Fitting a helical minibinder to a DUF1952 domain

A binder for this site has two kinds of chemistry to satisfy. Exposed aromatic and aliphatic side chains on a helix and the neighboring strands offer greasy surface to cover, but charged side chains and backbone groups lie right beside them, and these give up their water reluctantly unless they find a new partner. The target is a DUF1952 domain-containing protein from Chloroflexota, possibly a single domain of it, and the binder is a helical design of 77 residues. All structures and binding outcomes here are predictions, with no measurements behind them.

The target sequence is: MFERIVRGIPLWLFREYIEQIGAEGKDDGWLHGEGWRARLTQIEDFEIGSLRVGQVRLEFEGEADSVAGAMAALEPKLMRGGG

The starting design is: SSKEELKQAIYDKFKRLQEEMFAAAGGPPPPEAEAEAEEQAEAALELLDMLTEEQLEEILKKMGSPTEFIDLLAEFL

Predicted starting complex, target first:
């Protein structure tokens, strides 16, 4: 299982990004892709002074090669504003 | 001043990067997302006052996404 905390991307948008790389939501609270599944959890906000920024915990589970592929597909969206 | 120009450039770039982030979802953001993004940009301006011109130049050069901007602020503060 892989886990990462991401700041500055709202949950609704993060879910869209995960769906864009091939996932579909199921009744179990996971987004399922081929050979992998991801879970997004809104956690406590990150704060500096008056700045409050949402944080989302991203979890990946599945076959190692499939998870690595999903993470690689996701990375440009997280680091380049959806590009 | 040069510092005020740098702050304005960072603010404008952050807002543009937020717009690009939302546009990647294939539609306009919900109204509350736009209000939150504006509030974050305004709060960030206050934090930029605490940084040196050199730090502001580094942020402007390195920031390529909203996440990267937030992480750079956290690094310097």
């Amino acid at each position: 299982m892989f886990e990462r905390i991401v700041r500055g991307i709202p949950l609704w948008l993060f879910r869209e990004y995960i769906e864009q790389i091939g996932a579909e939501g199921k009744d179990d609270g996971w987004l399922h892709g081929e050979g992998w599944r991801a879970r997004l959890t809104q956690i406590e906000d990150f704060e500096i002074g008056s700045l409050r920024v949402g944080q989302v915990r991203l979890e990946f589970e599945g076959e190692a090669d499939s998870v690595a592929g999903a993470m690689a597909a996701l990375e440009p969206k997280l680091m380049r504003g959806g590009g | 001043s040069s510092k005020e120009e740098l702050k304005q450039a960072i603010y404008d770039k952050f807002k543009r990067l937020q717009e690009e982030m939302f546009a990647a979802a294939g539609g306009p953001p919900p109204p509350e997302a736009e209000a939150e993004a504006e509030e974050q940009a305004e709060a960030a301006l206050e934090l930029l006052d605490m940084l040196t011109e050199e730090q502001l130049e580094e942020i402007l050069k390195k920031m390529g996404s909203p996440t990267e901007f937030i992480d750079l602020l956290a690094e310097f503060l």

In the starting model, binder M21 and F22 on helix 1 meet the hydrophobic patch formed by target I9, W12 and L13, while binder P29, P30 and A33 gather around that tryptophan. Binder helix 2 runs past target I48, S50 and L51, and helix 4 covers target R7, F46 and V53. Each step makes one or more substitutions in the working design, meaning the best design so far, and is judged against it.

Step 1 is A25G, and its predicted consequence for complex formation is a gain. Binder position 25 lies in the loop after helix 1, where alanine grazes target W12, L13, E16 and Q20. Glycine sits just as lightly against target L13, E16, Y17 and Q20, and the neighboring binder A24 now rests on target Y17. Removing a methyl group and freeing the backbone may let this turn settle closer to the target helix. A25G enters the working design.

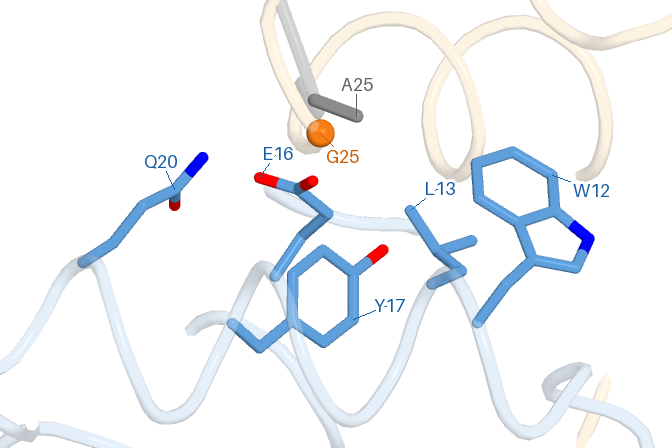
A25G, with the old side chain in gray, the new residue in orange, and target W12, L13, E16, Y17 and Q20 in blue. In every panel, a dashed line is a polar contact in that particular model; the text counts only contacts that most of the models share.

Step 2, Q40F, likely makes for a far looser binder than the working design, going by the prediction. On helix 2, binder Q40 lies against target L51 and V53 and hydrogen bonds to the backbone of target R52. Phenylalanine keeps the nonpolar contacts but cannot make that bond, and binder A43 comes away from target S50 and L51. The strand's backbone probably needs a polar partner here, however greasy its side chains look. Q40 stays.

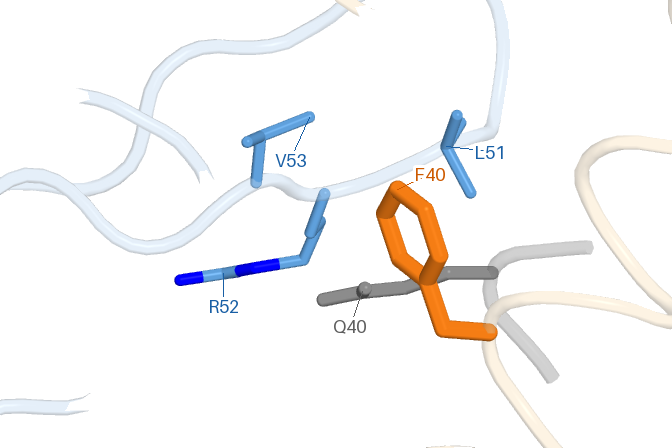
Q40F beside target L51, R52 and V53.

In step 3, it seems from the modelling that the A43L/T67S variant binds less strongly than the working design. On helix 2, binder L43 touches the same target residues as the alanine, S50 and L51, but binder E46 loses its hydrogen bond to that serine. On helix 4, binder S67 still bonds to the backbone of target R7 but, lacking threonine's methyl group, no longer packs against it. Either change could be responsible, and neither is kept.

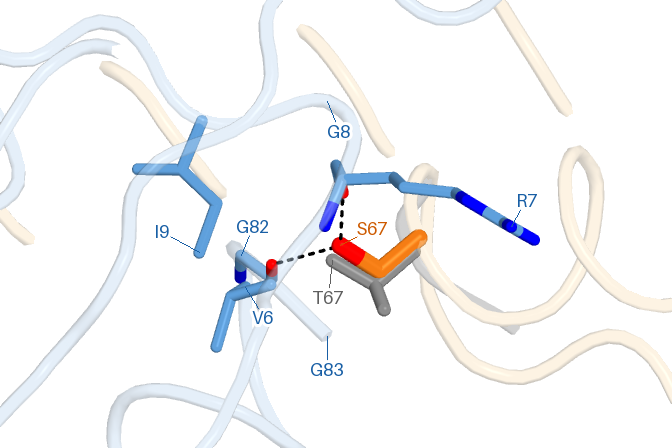
T67S near target V6, R7, G8 and I9.

Step 4 brings A24M, with no difference predicted for complex formation. At the end of binder helix 1, methionine preserves alanine's contact with target Y17 and its backbone hydrogen bond to target Q20. It reaches target K77 in place of G82, while binder M21 loses touch with target G81. This looks like an even trade, and A24 remains.

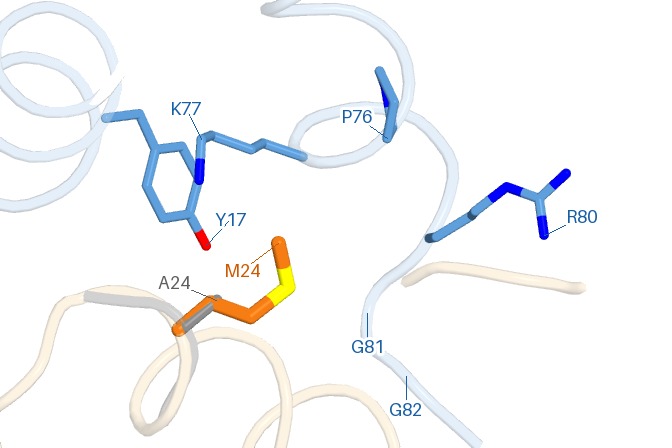
A24M with target Y17, K77, G81 and G82 among its surroundings.

Step 5, E20W/Q40L, is expected to make the binder far looser. Binder E20 on helix 1 only brushes target G81, and tryptophan finds no lasting contact at all. Binder L40 retains target L51 but gives up V53 and the hydrogen bond to the R52 backbone. The whole pose shifts, and helix 1 loses contacts with target G81 and G82. The paired substitutions cannot be separated, though the result fits the need for a polar residue that Q40F suggests. Both are dropped.

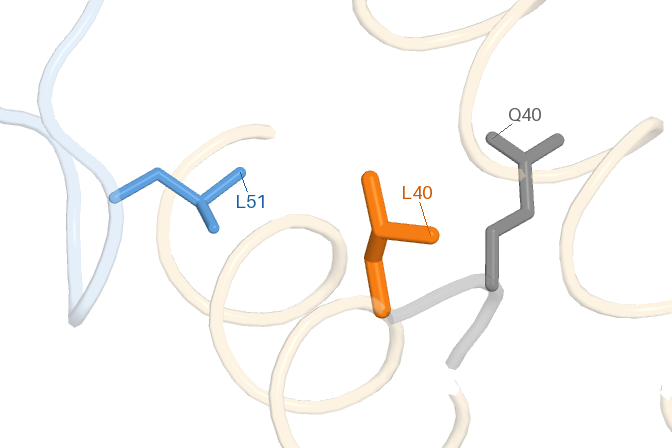
Q40L next to target L51, with the old binder laid onto the new pose.

The L17E/A43G variant of step 6 appears, by computation, to bind far less strongly. On helix 1, binder position 17 swaps a faint contact with target G81 for one with R80. On helix 2, binder G43 makes a backbone hydrogen bond to target S50 but loses alanine's packing against S50 and L51, and the bond from binder Q40 to target R52 disappears. Glycine tends to destabilize helices, and a charge in place of leucine may disturb the binder's own fold, so both could contribute. The working design is unchanged.

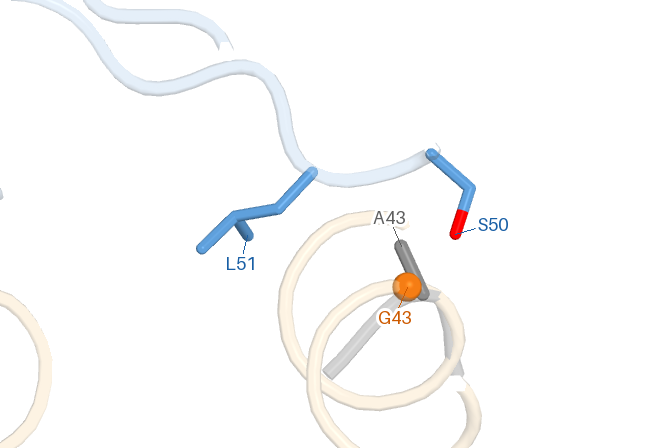
A43G facing target S50 and L51.

For A74K in step 7, the computed effect on complex formation is negligible. Binder A74 on helix 4 sits against target F46. Lysine keeps that contact and also stretches along target R7. Any benefit from the added surface may be offset by bringing positive side chains together, and the alanine is retained.

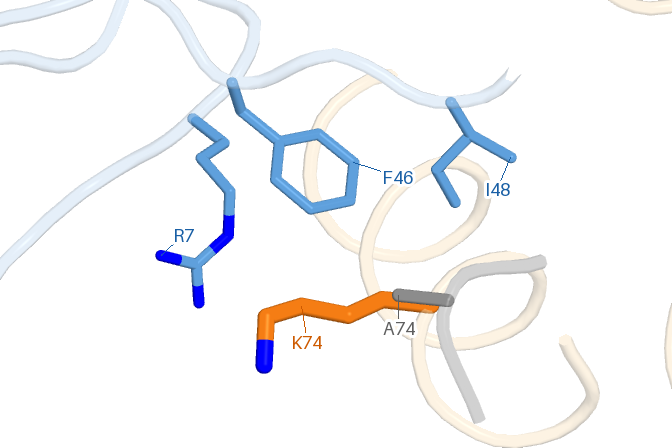
A74K alongside target R7, F46 and I48.

Step 8, A44I/L47F, yields a binder predicted to be much looser. Both positions are on helix 2. Binder I44 presses on target L51, which alanine only skims, but binder F47 contacts just target I48, where leucine spans I48 and L51. Binder Q40 also loses target L51, and binder A43 loses target S50. The combined bulk plausibly spoils the helix's fit against this part of the target. The pair is set aside.

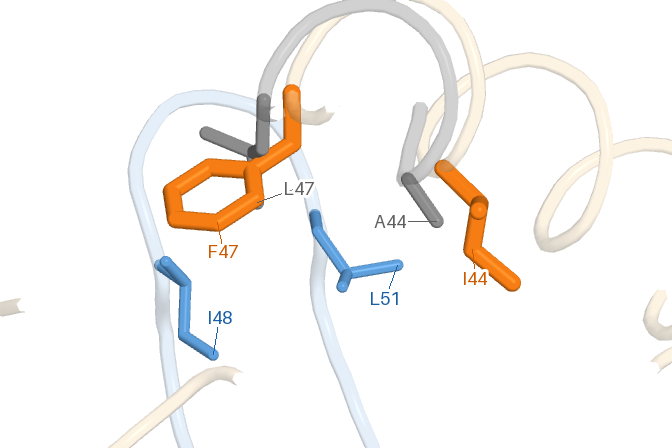
L47F and A44I opposite target I48 and L51.

In step 9, the model suggests that the G26D variant binds more strongly than the working design. Binder G26, in the loop after helix 1, hardly reaches target Q20. Aspartate hydrogen bonds to that glutamine, lies against target E16 and forms a backbone hydrogen bond with it. Its negative charge does end up near target E16 and E19, but the new bonds, perhaps helped by a less floppy loop, apparently outweigh the repulsion. G26D is carried forward with A25G.

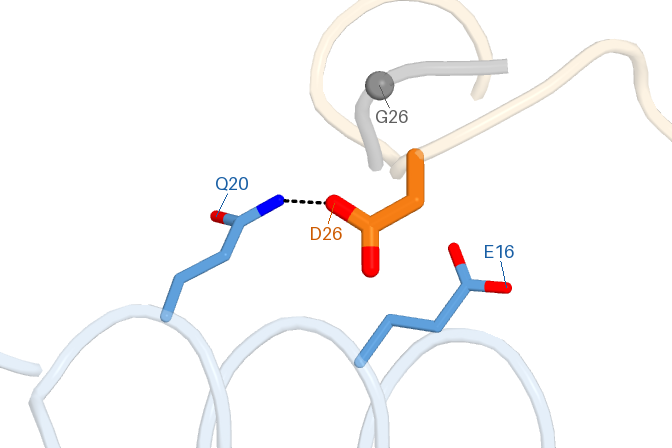
G26D with target E16 and Q20.

Step 10 is K62R, and its predicted consequence for complex formation is essentially nil. Binder position 62 is on helix 3, where neither lysine nor arginine has a persistent contact with the target. The substitution also conserves charge, so there is little reason to expect a change. It is not adopted at this step.

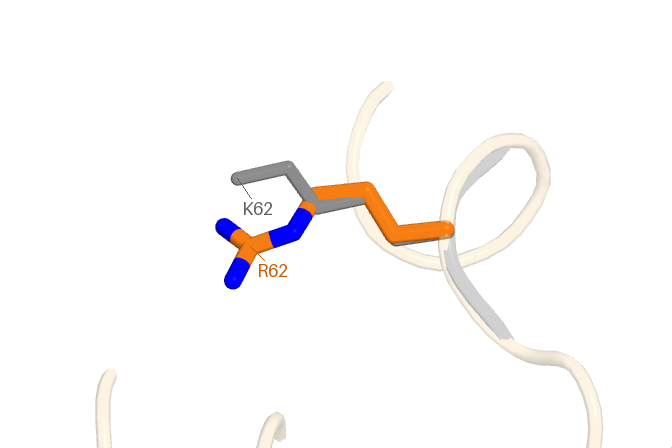
K62R on the binder, with no target residue close enough to be drawn.

Step 11, P66A/T67V, likely loosens binding, according to the model. On helix 4, binder P66 lightly touches target G8 and G81, and alanine loses even that. Binder V67 has threonine's shape without its hydroxyl, and it leans on target I9, giving up both the packing and the backbone hydrogen bond at target R7. Binder M21 and S65 also lose hydrogen bonds, to target G81 and L78 respectively. Disengaging from R7 may be part of the cost, but the missing proline could matter too. Neither substitution is kept.

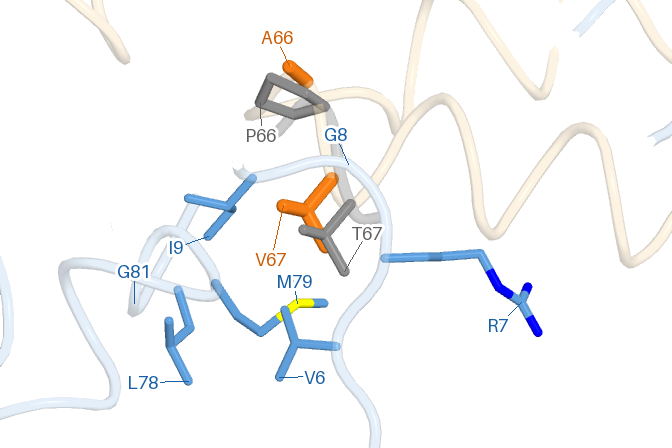
T67V and P66A near target R7, G8, I9, L78 and G81.

The E68Q variant in step 12 seems to have about the same predicted affinity as the working design. Binder E68 on helix 4 just reaches target M79, and neutral glutamine settles more fully against it. Neither the charge nor the closer contact appears to count for much, so E68 stays.

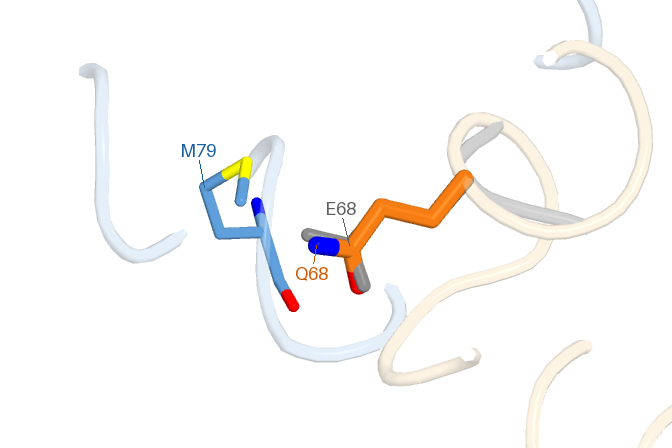
E68Q beside target M79.

Step 13 pairs D26K/P66V, with no real difference computed for complex formation. In the loop, binder K26 keeps the backbone hydrogen bond and packing with target E16, loses the bond to target Q20 and forms a salt bridge with target E19. Binder V66 rests on target G8, while binder S65 loses its bond to target L78. Turning repulsion into attraction sounds valuable, but exposed salt bridges are often worth little, and the two substitutions may also offset each other. The working design keeps D26 and P66.

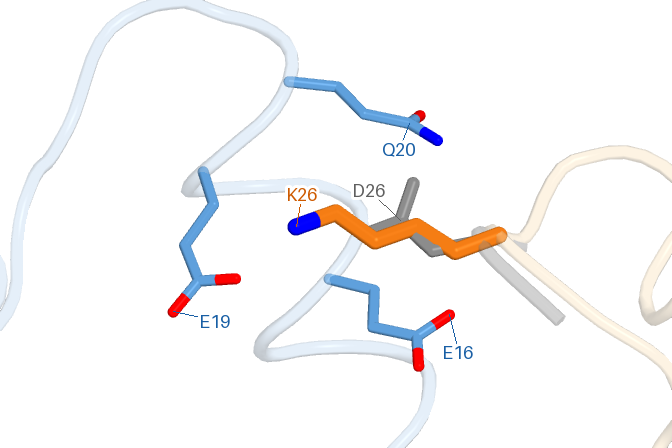
D26K among target E16, E19 and Q20.

Step 14, G27T/K62R, is predicted to make a tighter binder. In the loop, binder G27 has only a glancing contact with target E16, whereas threonine hydrogen bonds to it through both backbone and side chain. Binder R62 still has no stable target contact. Binder D26 eases away from target E19 and stops packing on E16, and binder A33 draws back from target W12. Since K62R alone makes no difference to the same working design, the gain most likely comes from G27T, whose hydroxyl suits a carboxylate partner. Both are carried forward.

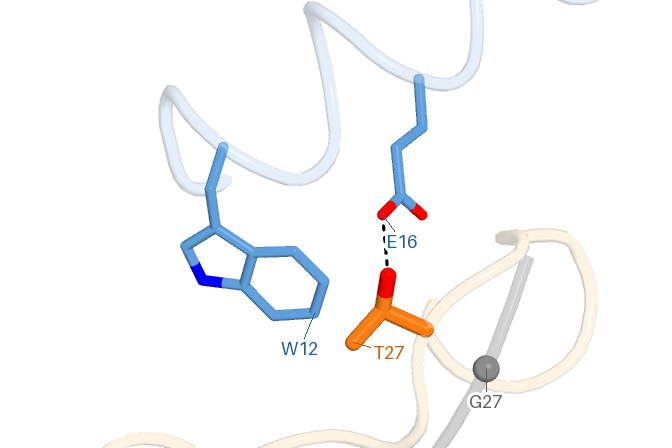
G27T with target W12 and E16.

In step 15, it seems that the A33G variant binds less strongly in the model. Binder A33 on helix 2 is by now in only slight contact with target W12, and glycine has no steady contact. That small change hardly explains the loss, which may instead reflect a less stable helix. A33 is retained.

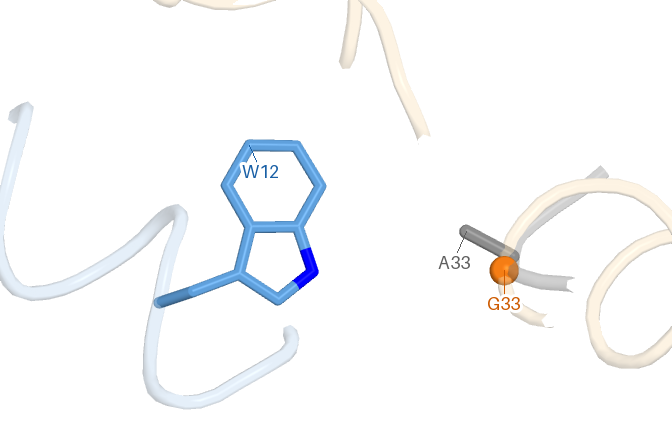
A33G next to target W12.

Step 16 is G25Y, and the predicted consequence for complex formation is a large loss. On the binder's loop, tyrosine packs against target L13, E16, Y17 and Q20, all of which glycine merely brushes, and adds a hydrogen bond to Q20. Its neighbors pay for this: binder M21 loses its backbone bond to target Y17, binder F22 leaves target L13, and binder A24 leaves target Y17. The ring probably wedges helix 1 away, which fits with glycine also outperforming alanine here. G25 stays.

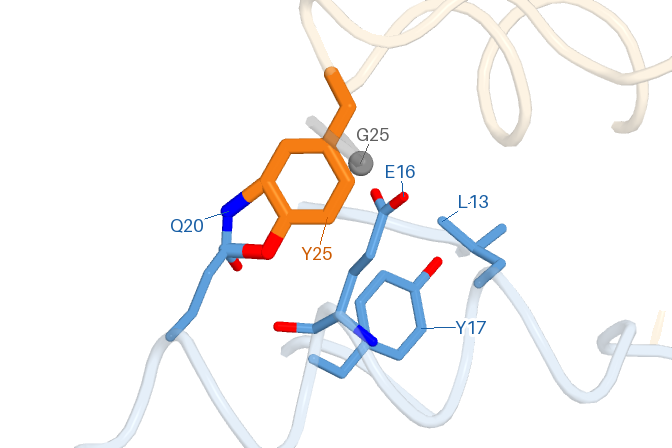
G25Y against target L13, E16, Y17 and Q20.

Step 17, D26E, is expected to leave the binder neither tighter nor looser. Binder E26 preserves the backbone hydrogen bond to target E16 and the bond to target Q20, and adds some packing on E16. Aspartate, glutamate and lysine all make that backbone bond, which glycine lacks, so it may matter more than side chain length or charge. D26 remains.

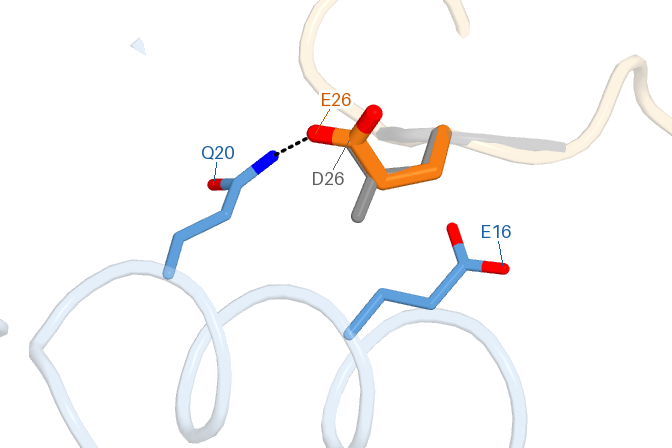
D26E beside target E16 and Q20.

In step 18, the T67P variant appears to bind about as strongly as the working design, by prediction. Binder P67 loses threonine's hydrogen bond to the target R7 backbone but keeps the packing on R7 and extends it to target V6 and I9. Proline is often tolerated at the start of a helix, as here on helix 4. The hydrogen bond thus looks replaceable, while packing on R7 is something threonine and proline share and the serine and valine variants lack. T67 is kept.

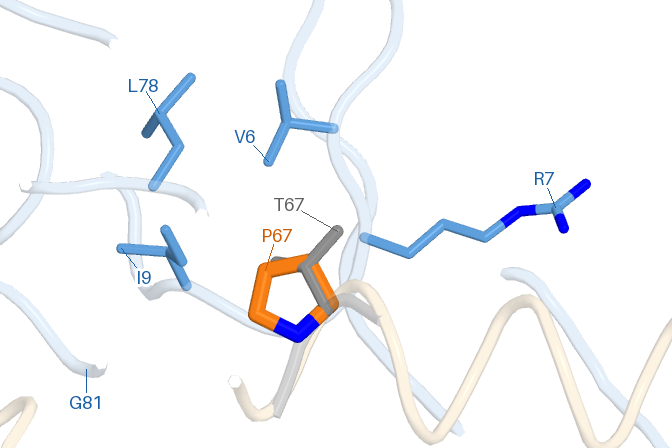
T67P near target V6, R7, I9, L78 and G81.

The best design overall is the one from step 14, carrying A25G/G26D/G27T/K62R. It is predicted to bind far better than the starting design, and its interface is modelled with confidence.

Its sequence is: SSKEELKQAIYDKFKRLQEEMFAAGDTPPPPEAEAEAEEQAEAALELLDMLTEEQLEEILKRMGSPTEFIDLLAEFL

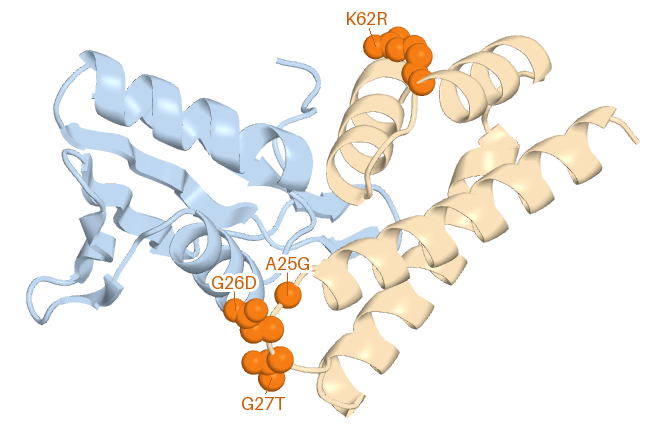
The whole final complex, with the target in pale blue, the binder in pale orange and the side chains that differ from the start as orange spheres.

For this target, the predictions favor a hydrophobic footprint edged with well-placed hydrogen bonds. Binder M21, F22, P29 and P30 cover the patch around target W12 and L13. Binder A43, L47, I70, A74 and L77 cover target F46, I48, L51 and V53, while binder D71 pairs with target R7 and binder E46 bonds to target S50. Most of these positions are never varied, so their roles rest on the modelled structure. The predicted gains come from the loop along the target helix, which does best with glycine at binder position 25, a residue at 26 that makes a backbone bond to target E16, and threonine at 27 to engage the same glutamate.

Elsewhere on the binder, the predictions favor glutamine at 40 for the target R52 backbone, alanine over glycine at 33, and a residue at 67 that packs on target R7. Binder positions 24, 62, 68 and 74 accept the substitutions tried without benefit. The things to avoid are a bulky residue at 25, a hydrophobic replacement at 40 and, judging from paired substitutions, extra bulk or glycine where helix 2 meets target L51. A side chain that adds contacts of its own can still weaken predicted binding when its neighbors lose theirs.